# Reshaping a minibinder for a bacterial DUF971 protein

The target is a bacterial DUF971 domain-containing protein, or possibly one domain of it: MPIPALIIPLMEEKALRLLWDDDQISTYPFPYLRGWCPCAGCQGHSGDRQFIKVENPQLATIKPVGNYALNLGWHDGHDTGIYTFEFLRTLSEEVAAFNAAAAER

The starting design is a helical minibinder of 94 residues: DLFEFVAESLDRFLKLLFRRSADDPELRKLYEEYRKEIEEVRKKKGKNRIREIFEVQMKYYKEFRSLSKDPRLIRFASIGIEVLEMFIEKLENQ

Backbone model:
């Protein structure tokens, strides 16, 4: 399981960039990260992942959770999301599809 | 504090570069110099401490890049330098 080697908040670009220890680079727009926030308040208990559109989210804090996750806090005060490195890796694979869909519009 | 988080992330990344270069005596010596210098800066007081940490890290990322024989690690050092340039500029604009 790859883990992040370098974690970079790109505040002007409004994205989080991870360089993984297997040399992969993942860049996550803030709307994408915030929209897929895994906390129970955002996802509920239905079992299906739900994307939540939040206008212009801005990252405020990043906190390590053990050696397996990041807690991301946003300027609107939302800070309950715990993003495991495994989840971030899954999101990295899906972000290309997200970006490609946005470009076709 | 995002600046403290970034400084910690860059410290771990630089240590990773040195760990992957453990067979090179010049880079082992450079790591010992980094360890000493970064610990001295961490002991300092005042609002310039984070900026001084970034400046020390910049020096050692550049020295690492100049001495490394591994093109992948040279690329990683360049990434660290770009991140440091970005965050030093942000501190100047506060």
């Amino acid at each position: 399981m790859p883990i992040p080697a370098l974690i970079i908040p790109l505040m002007e670009e409004k994205a989080l960039r991870l360089l993984w220890d297997d040399d992969q680079i993942s860049t996550y727009p803030f709307p994408y990260l915030r929209g897929w926030c895994p906390c129970a308040g955002c996802q509920g208990h239905s079992g299906d992942r739900q994307f939540i559109k939040v206008e212009n989210p801005q990252l405020a804090t990043i906190k390590p959770v053990g050696n397996y996750a990041l807690n991301l806090g946003w300027h609107d005060g939302h800070d309950t999301g715990i993003y495991t490195f495994e989840f971030l890796r899954t999101l990295s694979e899906e972000v290309a599809a997200f970006n490609a869909a946005a470009a076709e519009r | 504090d995002l600046f403290e988080f970034v400084a910690e992330s860059l410290d771990r990344f630089l240590k990773l570069l040195f760990r992957r270069s453990a067979d090179d005596p010049e880079l082992r010596k450079l790591y010992e110099e980094y360890r000493k210098e970064i610990e001295e800066v961490r002991k300092k007081k005042g609002k310039n401490r984070i900026r001084e940490i970034f400046e020390v890290q910049m020096k050692y990322y550049k020295e690492f890049r100049s001495l490394s024989k591994d093109p992948r690690l040279i690329r990683f050092a360049s990434i660290g330098i770009e991140v440091l340039e970005m965050f030093i500029e942000k501190l100047e604009n506060q």

The target's site is largely hydrophobic, formed by strand residues Ala5 to Pro9, Leu19 and Ala60 to Pro64, with Met11 on a loop. Glu12, Glu13, Asp21 and Asp23 add negative charge. The binder meets it with helix 1 (Leu2 to Arg20) and helix 4 (Arg72 to Lys90).

All structures and binding effects here come from computation rather than experiment. Each variant makes substitutions in the template, the best design so far, and is compared with it.

## 1. Positions 2, 5 and 20

Changing leucine 2 to isoleucine, phenylalanine 5 to tyrosine and arginine 20 to glutamine sharply decreases predicted affinity. Ile2 keeps the target's Met11 and gains Pro9, but leaves Ala60, Thr61 and Ile62. Tyr5 also shifts toward Pro9, giving up the target's Ile7 and Pro64, while Gln20 loses the hydrogen bond to the backbone of the target's Asp21. Any of these losses could contribute.

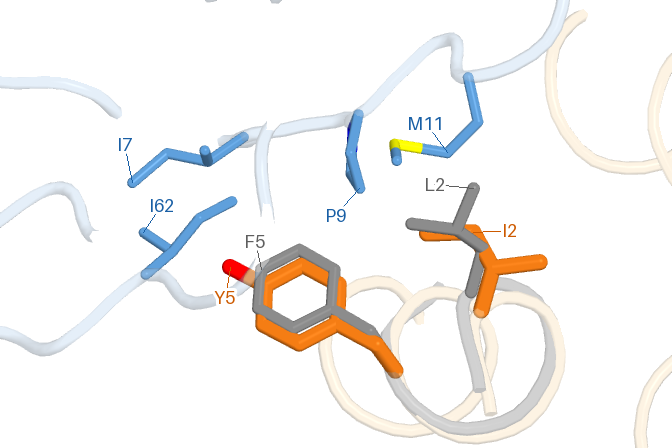
Leucine 2 to isoleucine and phenylalanine 5 to tyrosine, with the old binder laid onto the new pose, old side chains gray, new ones orange, and target Ile7, Pro9, Met11 and Ile62 blue. In every panel, a dashed line is a polar contact in that particular model; the discussion ignores those that don't recur across predictions.

## 2. Positions 5, 13 and 75

With phenylalanine 5 to tyrosine, phenylalanine 13 to leucine and arginine 75 to valine, the variant scores far below the template. Its placement is too uncertain to read contacts from. Arg75 had no stable partner, whereas both phenylalanines sat against hydrophobic target strands, making them the likelier suspects.

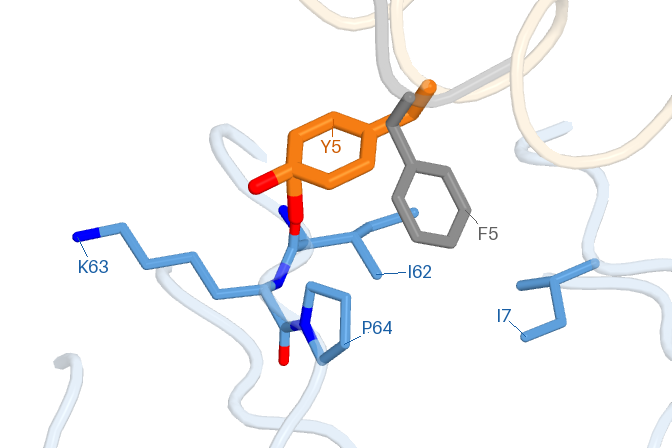
Phenylalanine 5 to tyrosine, with target Ile7, Ile62, Lys63 and Pro64.

## 3. Position 87

Substituting phenylalanine 87 to tryptophan increases predicted affinity. The larger ring on helix 4 keeps the target's Pro9 and also reaches Met11, probably burying more nonpolar surface. The binder's Lys90 trades its salt bridge with the target's Glu12 for packing against Met11. This variant becomes the template.

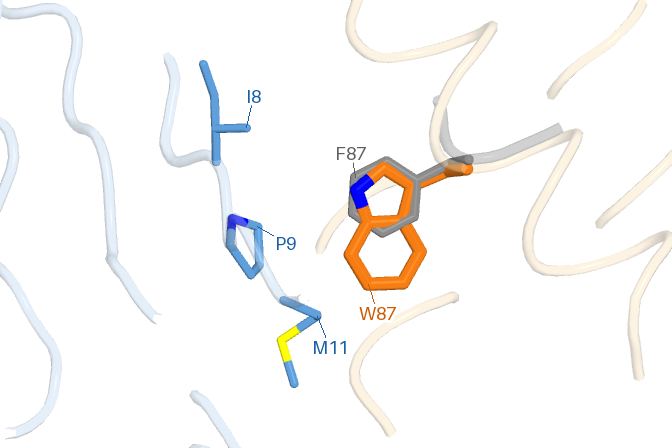
Phenylalanine 87 to tryptophan, with target Ile8, Pro9 and Met11.

## 4. Position 86

Methionine 86 to lysine leaves predicted affinity about the same. Packing against the target's Leu10 gives way to a salt bridge with its Glu13, and the binder's Lys90 regains Glu12. Charge pairs must compete with water, so they may only offset the lost packing. The template stays.

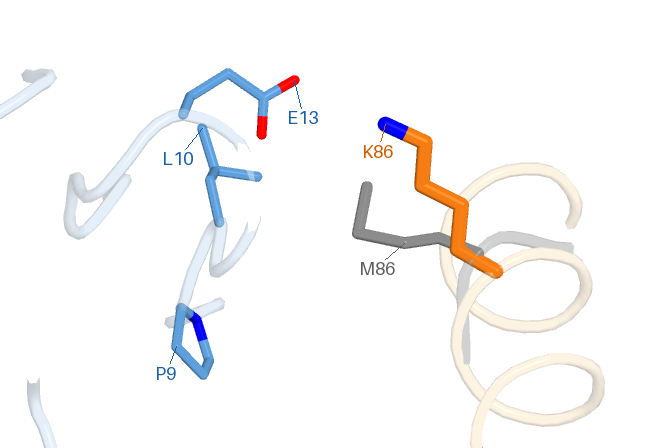
Methionine 86 to lysine, with target Pro9, Leu10 and Glu13.

## 5. Position 20

Arginine 20 to tryptophan scores level with the template. In the template, this arginine bonds to the target's Asp21 backbone and pairs with Asp23. Tryptophan finds no lasting partner, though the binder's Leu16 now rests against the target's Ala5. The arginine's polar links seem dispensable.

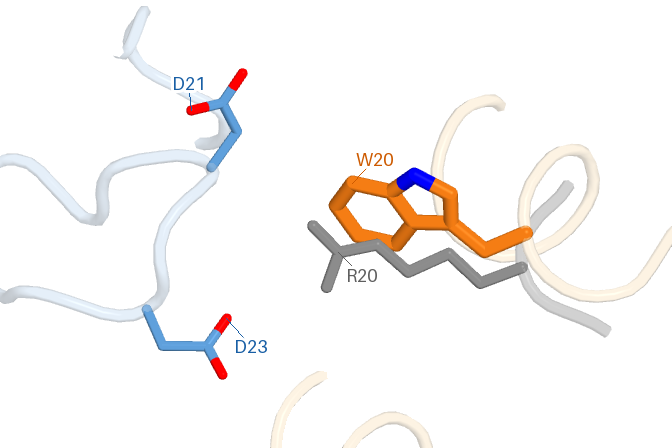
Arginine 20 to tryptophan, with target Asp21 and Asp23.

## 6. Positions 16, 76 and 86

Together, leucine 16 to phenylalanine, phenylalanine 76 to tyrosine and methionine 86 to lysine score above the template. Leu16 only grazed the target's Ala5, while Phe16 lies against both Ala5 and Asp21. Tyr76 keeps the target's Leu19 and hydrogen-bonds to Asp23, a natural use for a hydroxyl beside an acid. Lys86 merely brushes the target's Glu13.

Elsewhere, the binder's Phe5 gains the target's Leu70 and Lys90 recovers Glu12, while the binder's Leu10 leaves the target's Leu6. Lys86 was neutral alone, which hints at the new rings, but neither is isolated. All three substitutions enter the template.

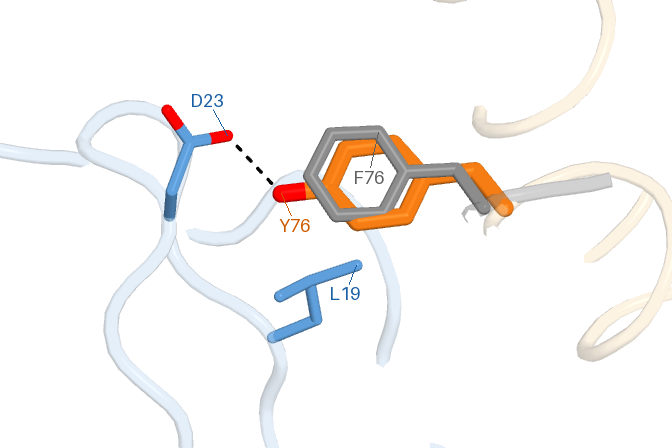
Phenylalanine 76 to tyrosine, with target Leu19 and Asp23.

## 7. Position 5

Predicted affinity decreases steeply with phenylalanine 5 to leucine. The ring spanned the target's Ile7, Ile62, Pro64 and Leu70, and leucine retains only Ile62. The binder's neighboring Leu2 also loses the target's Thr61 and Ile62. Hydrophobicity alone seems insufficient: the ring's breadth probably seats this end of helix 1.

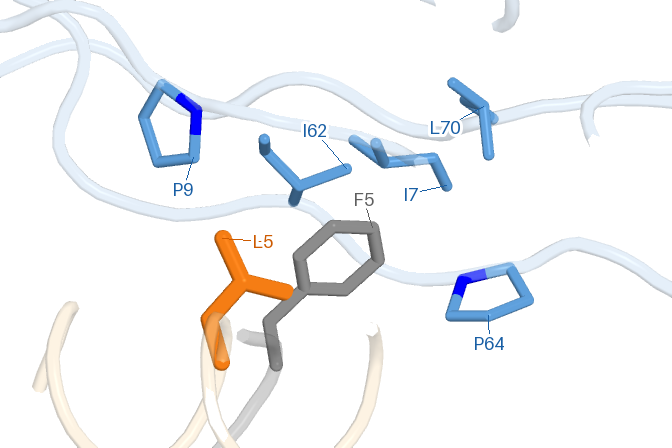
Phenylalanine 5 to leucine, with target Ile7, Pro9, Ile62, Pro64 and Leu70.

## 8. Positions 16, 21 and 72

Combining phenylalanine 16 to valine, serine 21 to alanine and arginine 72 to leucine has little effect on predicted affinity. Val16 scarcely reaches the target's Ala5, Leu72 loses the salt bridge to Asp23, and the binder's residue 21 has no stable contact either way. The contacts don't explain this tolerance, which cautions against crediting Phe16 alone for variant 6.

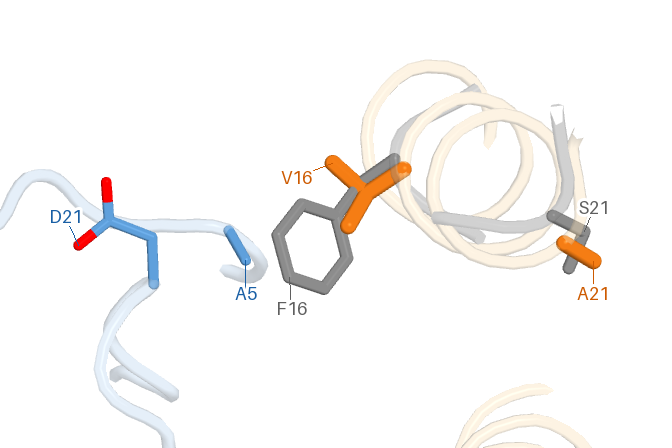
Phenylalanine 16 to valine and serine 21 to alanine, with target Ala5 and Asp21.

## 9. Positions 1, 2 and 6

A variant carrying aspartate 1 to glutamine, leucine 2 to phenylalanine and valine 6 to tyrosine scores well below the template. Residue 1 stays clear of the target. Phe2 exchanges the target's Thr61 for Leu59, and Tyr6 sits on Pro9 as valine did. The binder's unchanged Phe5, however, slips from the target's Pro64 and Leu70 toward Pro9. The added bulk may push it out of place.

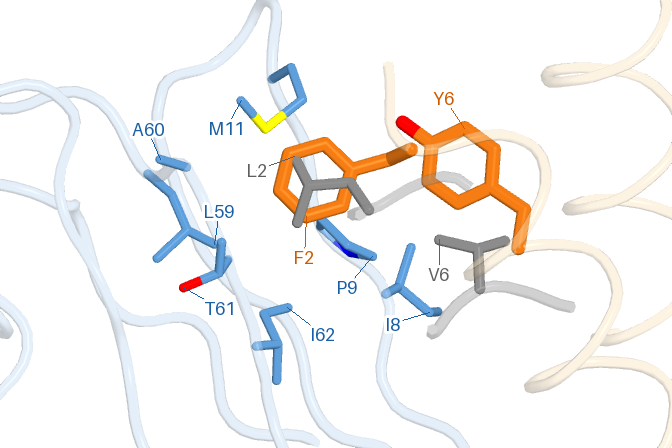
Leucine 2 to phenylalanine and valine 6 to tyrosine, with target Ile8, Pro9, Met11 and Leu59 to Ile62.

## 10. Positions 50, 72 and 75

Predicted affinity holds steady with isoleucine 50 to threonine, arginine 72 to lysine and arginine 75 to glutamate. Positions 50, on helix 3, and 75 have no persistent target contacts before or after. Lys72 keeps the positive charge but hardly meets the target's Asp23, again suggesting that this salt bridge adds little.

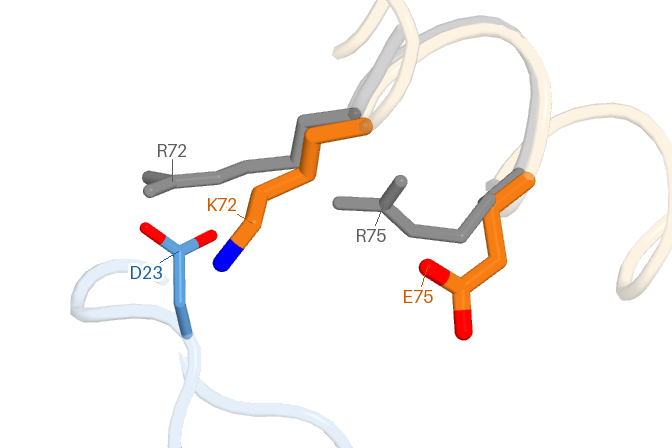
Arginine 72 to lysine and arginine 75 to glutamate, with target Asp23.

## 11. Position 87

Tryptophan 87 to methionine decreases predicted affinity. The flexible side chain settles on neither Pro9 nor Met11 of the target. A broad, rigid ring apparently covers this surface better than a slender chain.

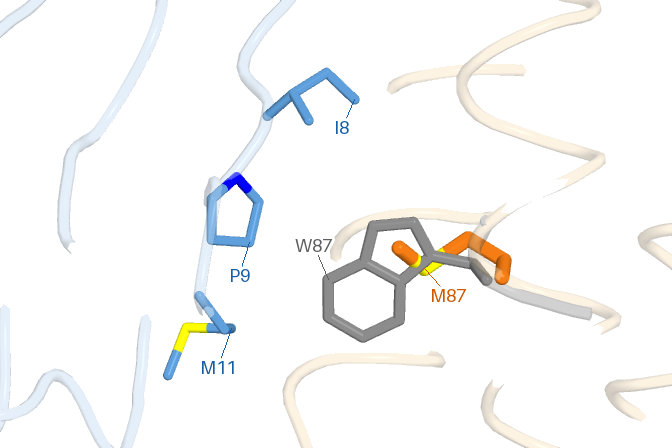
Tryptophan 87 to methionine, with target Ile8, Pro9 and Met11.

## 12. Positions 63, 72 and 76

Glutamate 63 to lysine, arginine 72 to lysine and tyrosine 76 to asparagine together score on a par with the template. The binder's residue 63 remains out of contact, and this time Lys72 keeps the salt bridge to the target's Asp23. Asn76 loses the hydrogen bond to Asp23 and only skims Leu19, so the tyrosine does not look essential here.

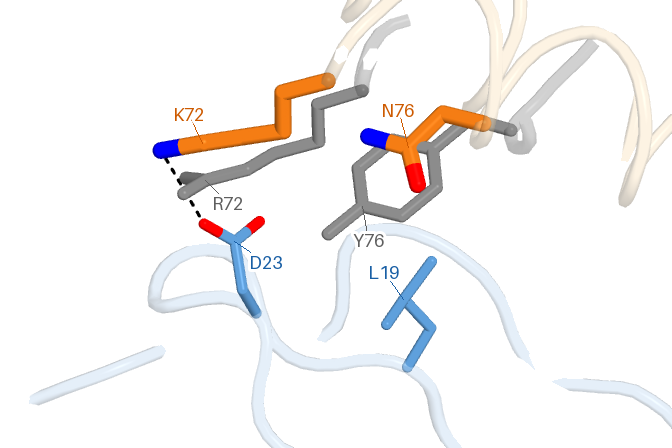
Arginine 72 to lysine and tyrosine 76 to asparagine, with target Leu19 and Asp23.

## 13. Position 72

With arginine 72 to tyrosine, predicted affinity is essentially unchanged. Both the packing and the salt bridge with the target's Asp23 disappear, and no stable contact replaces them. Water may satisfy that aspartate about as well as arginine does.

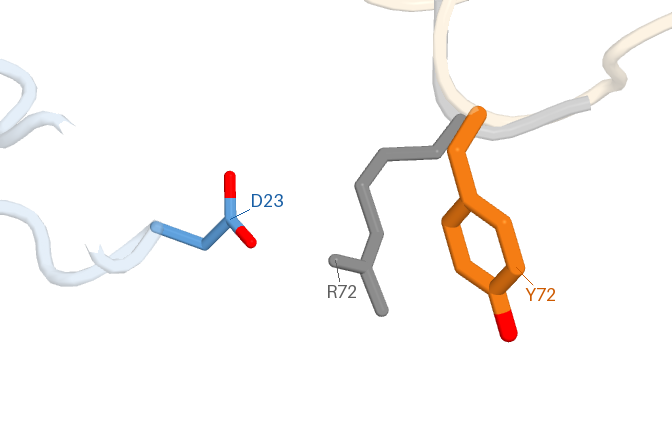
Arginine 72 to tyrosine, with target Asp23.

## 14. Position 72

Arginine 72 to leucine, on its own, also scores alongside the template. Leucine makes only glancing contact with the target's Asp23. Charged, aromatic and aliphatic side chains all appear acceptable here.

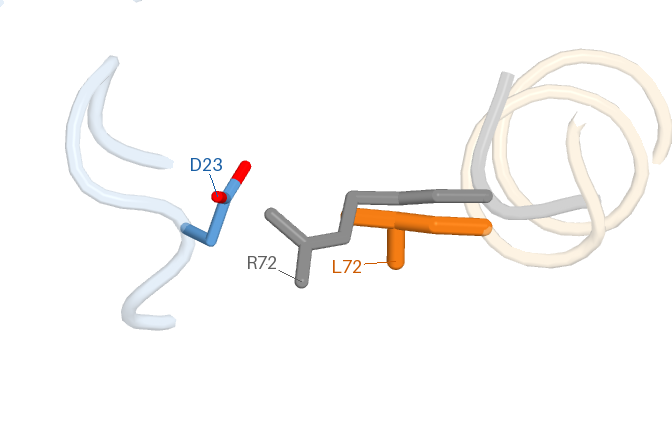
Arginine 72 to leucine, with target Asp23.

## 15. Position 87

Tryptophan 87 to isoleucine brings a large decrease in predicted affinity. Like methionine, isoleucine loses the target's Pro9 and Met11, and here the binder's Lys90 also lets go of Glu12. The short, branched side chain probably cannot span the gap that the ring filled.

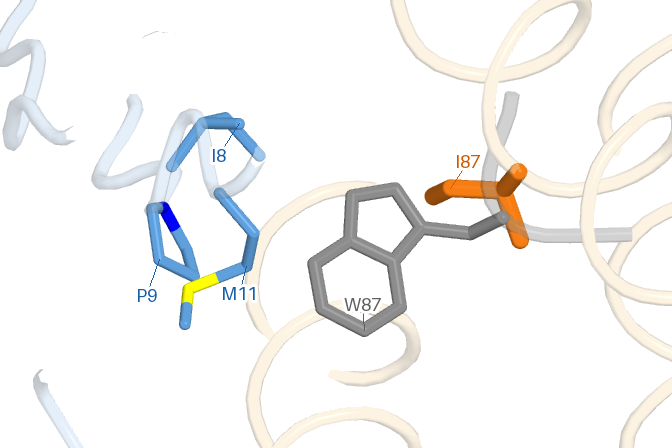
Tryptophan 87 to isoleucine, with target Ile8, Pro9 and Met11.

## 16. Positions 5, 13 and 90

The combination of phenylalanine 5 to tyrosine, phenylalanine 13 to methionine and lysine 90 to arginine scores below the template. Tyr5 keeps most of its packing but loses the target's Leu70. Met13 holds the target's Leu6 without Ala5 or Leu19, and Arg90 stays on Met11 without pairing with Glu12. Every variant with Tyr5 has fared worse, perhaps because a hydroxyl suits this nonpolar patch poorly, but it always came with other substitutions.

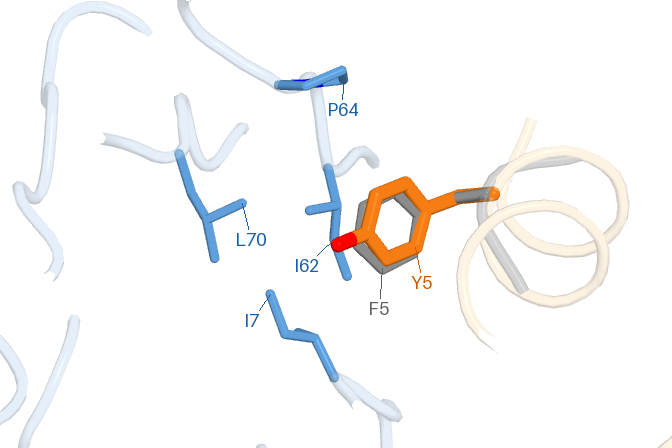
Phenylalanine 5 to tyrosine, with target Ile7, Ile62, Pro64 and Leu70.

## 17. Position 13

Predicted affinity decreases with phenylalanine 13 to alanine. Alanine still touches the target's Leu6 and forms a backbone hydrogen bond with Ala5, but the ring's packing on Ala5 and Leu19 is gone. New contacts from the binder's Leu10 and Tyr76 apparently fail to make up for that lost coverage.

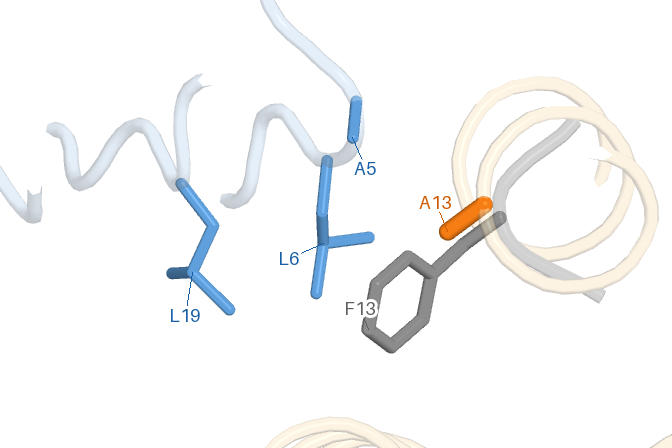
Phenylalanine 13 to alanine, with target Ala5, Leu6 and Leu19.

## What this target wants

The best design is variant 6, which carries Phe16, Tyr76, Lys86 and Trp87. It scores far above the start and has a confidently predicted interface: DLFEFVAESLDRFLKFLFRRSADDPELRKLYEEYRKEIEEVRKKKGKNRIREIFEVQMKYYKEFRSLSKDPRLIRYASIGIEVLEKWIEKLENQ

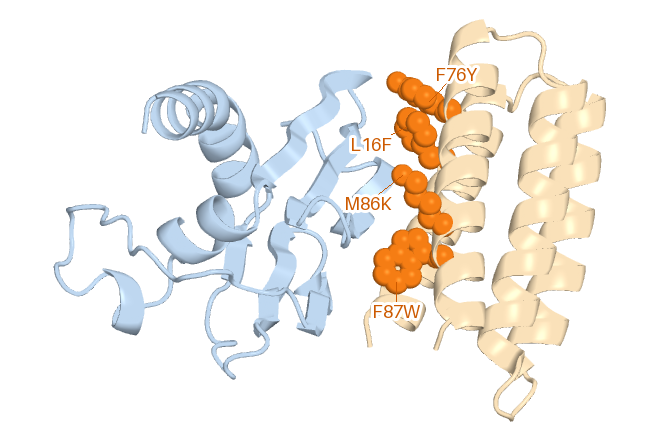
The final complex, with the target pale blue, the binder pale orange and side chains that differ from the start as orange spheres.

The predictions favor broad aromatic side chains at three binder positions. Phe5 covers the target's Ile7, Ile62, Pro64 and Leu70, Phe13 covers its Ala5, Leu6 and Leu19, and Trp87 spans its Pro9 and Met11. Nonaromatic replacements at any of the three lower predicted affinity, and tyrosine at position 5 is suspect. The binder's Leu2 and Val6 are best left modest in size, though they were only changed in combinations.

Phe16, Tyr76 and Lys86 help as a set, but none is shown to be essential. The binder's Ser9, which bonds to the target's Ile7 backbone, and Val83, which rests on Ile8, were never varied. Salt bridges from positions 20, 72 and 86 make little net difference, so the predictions favor covering the hydrophobic surface over adding charge pairs, and avoiding any substitution that shrinks or displaces the three main rings.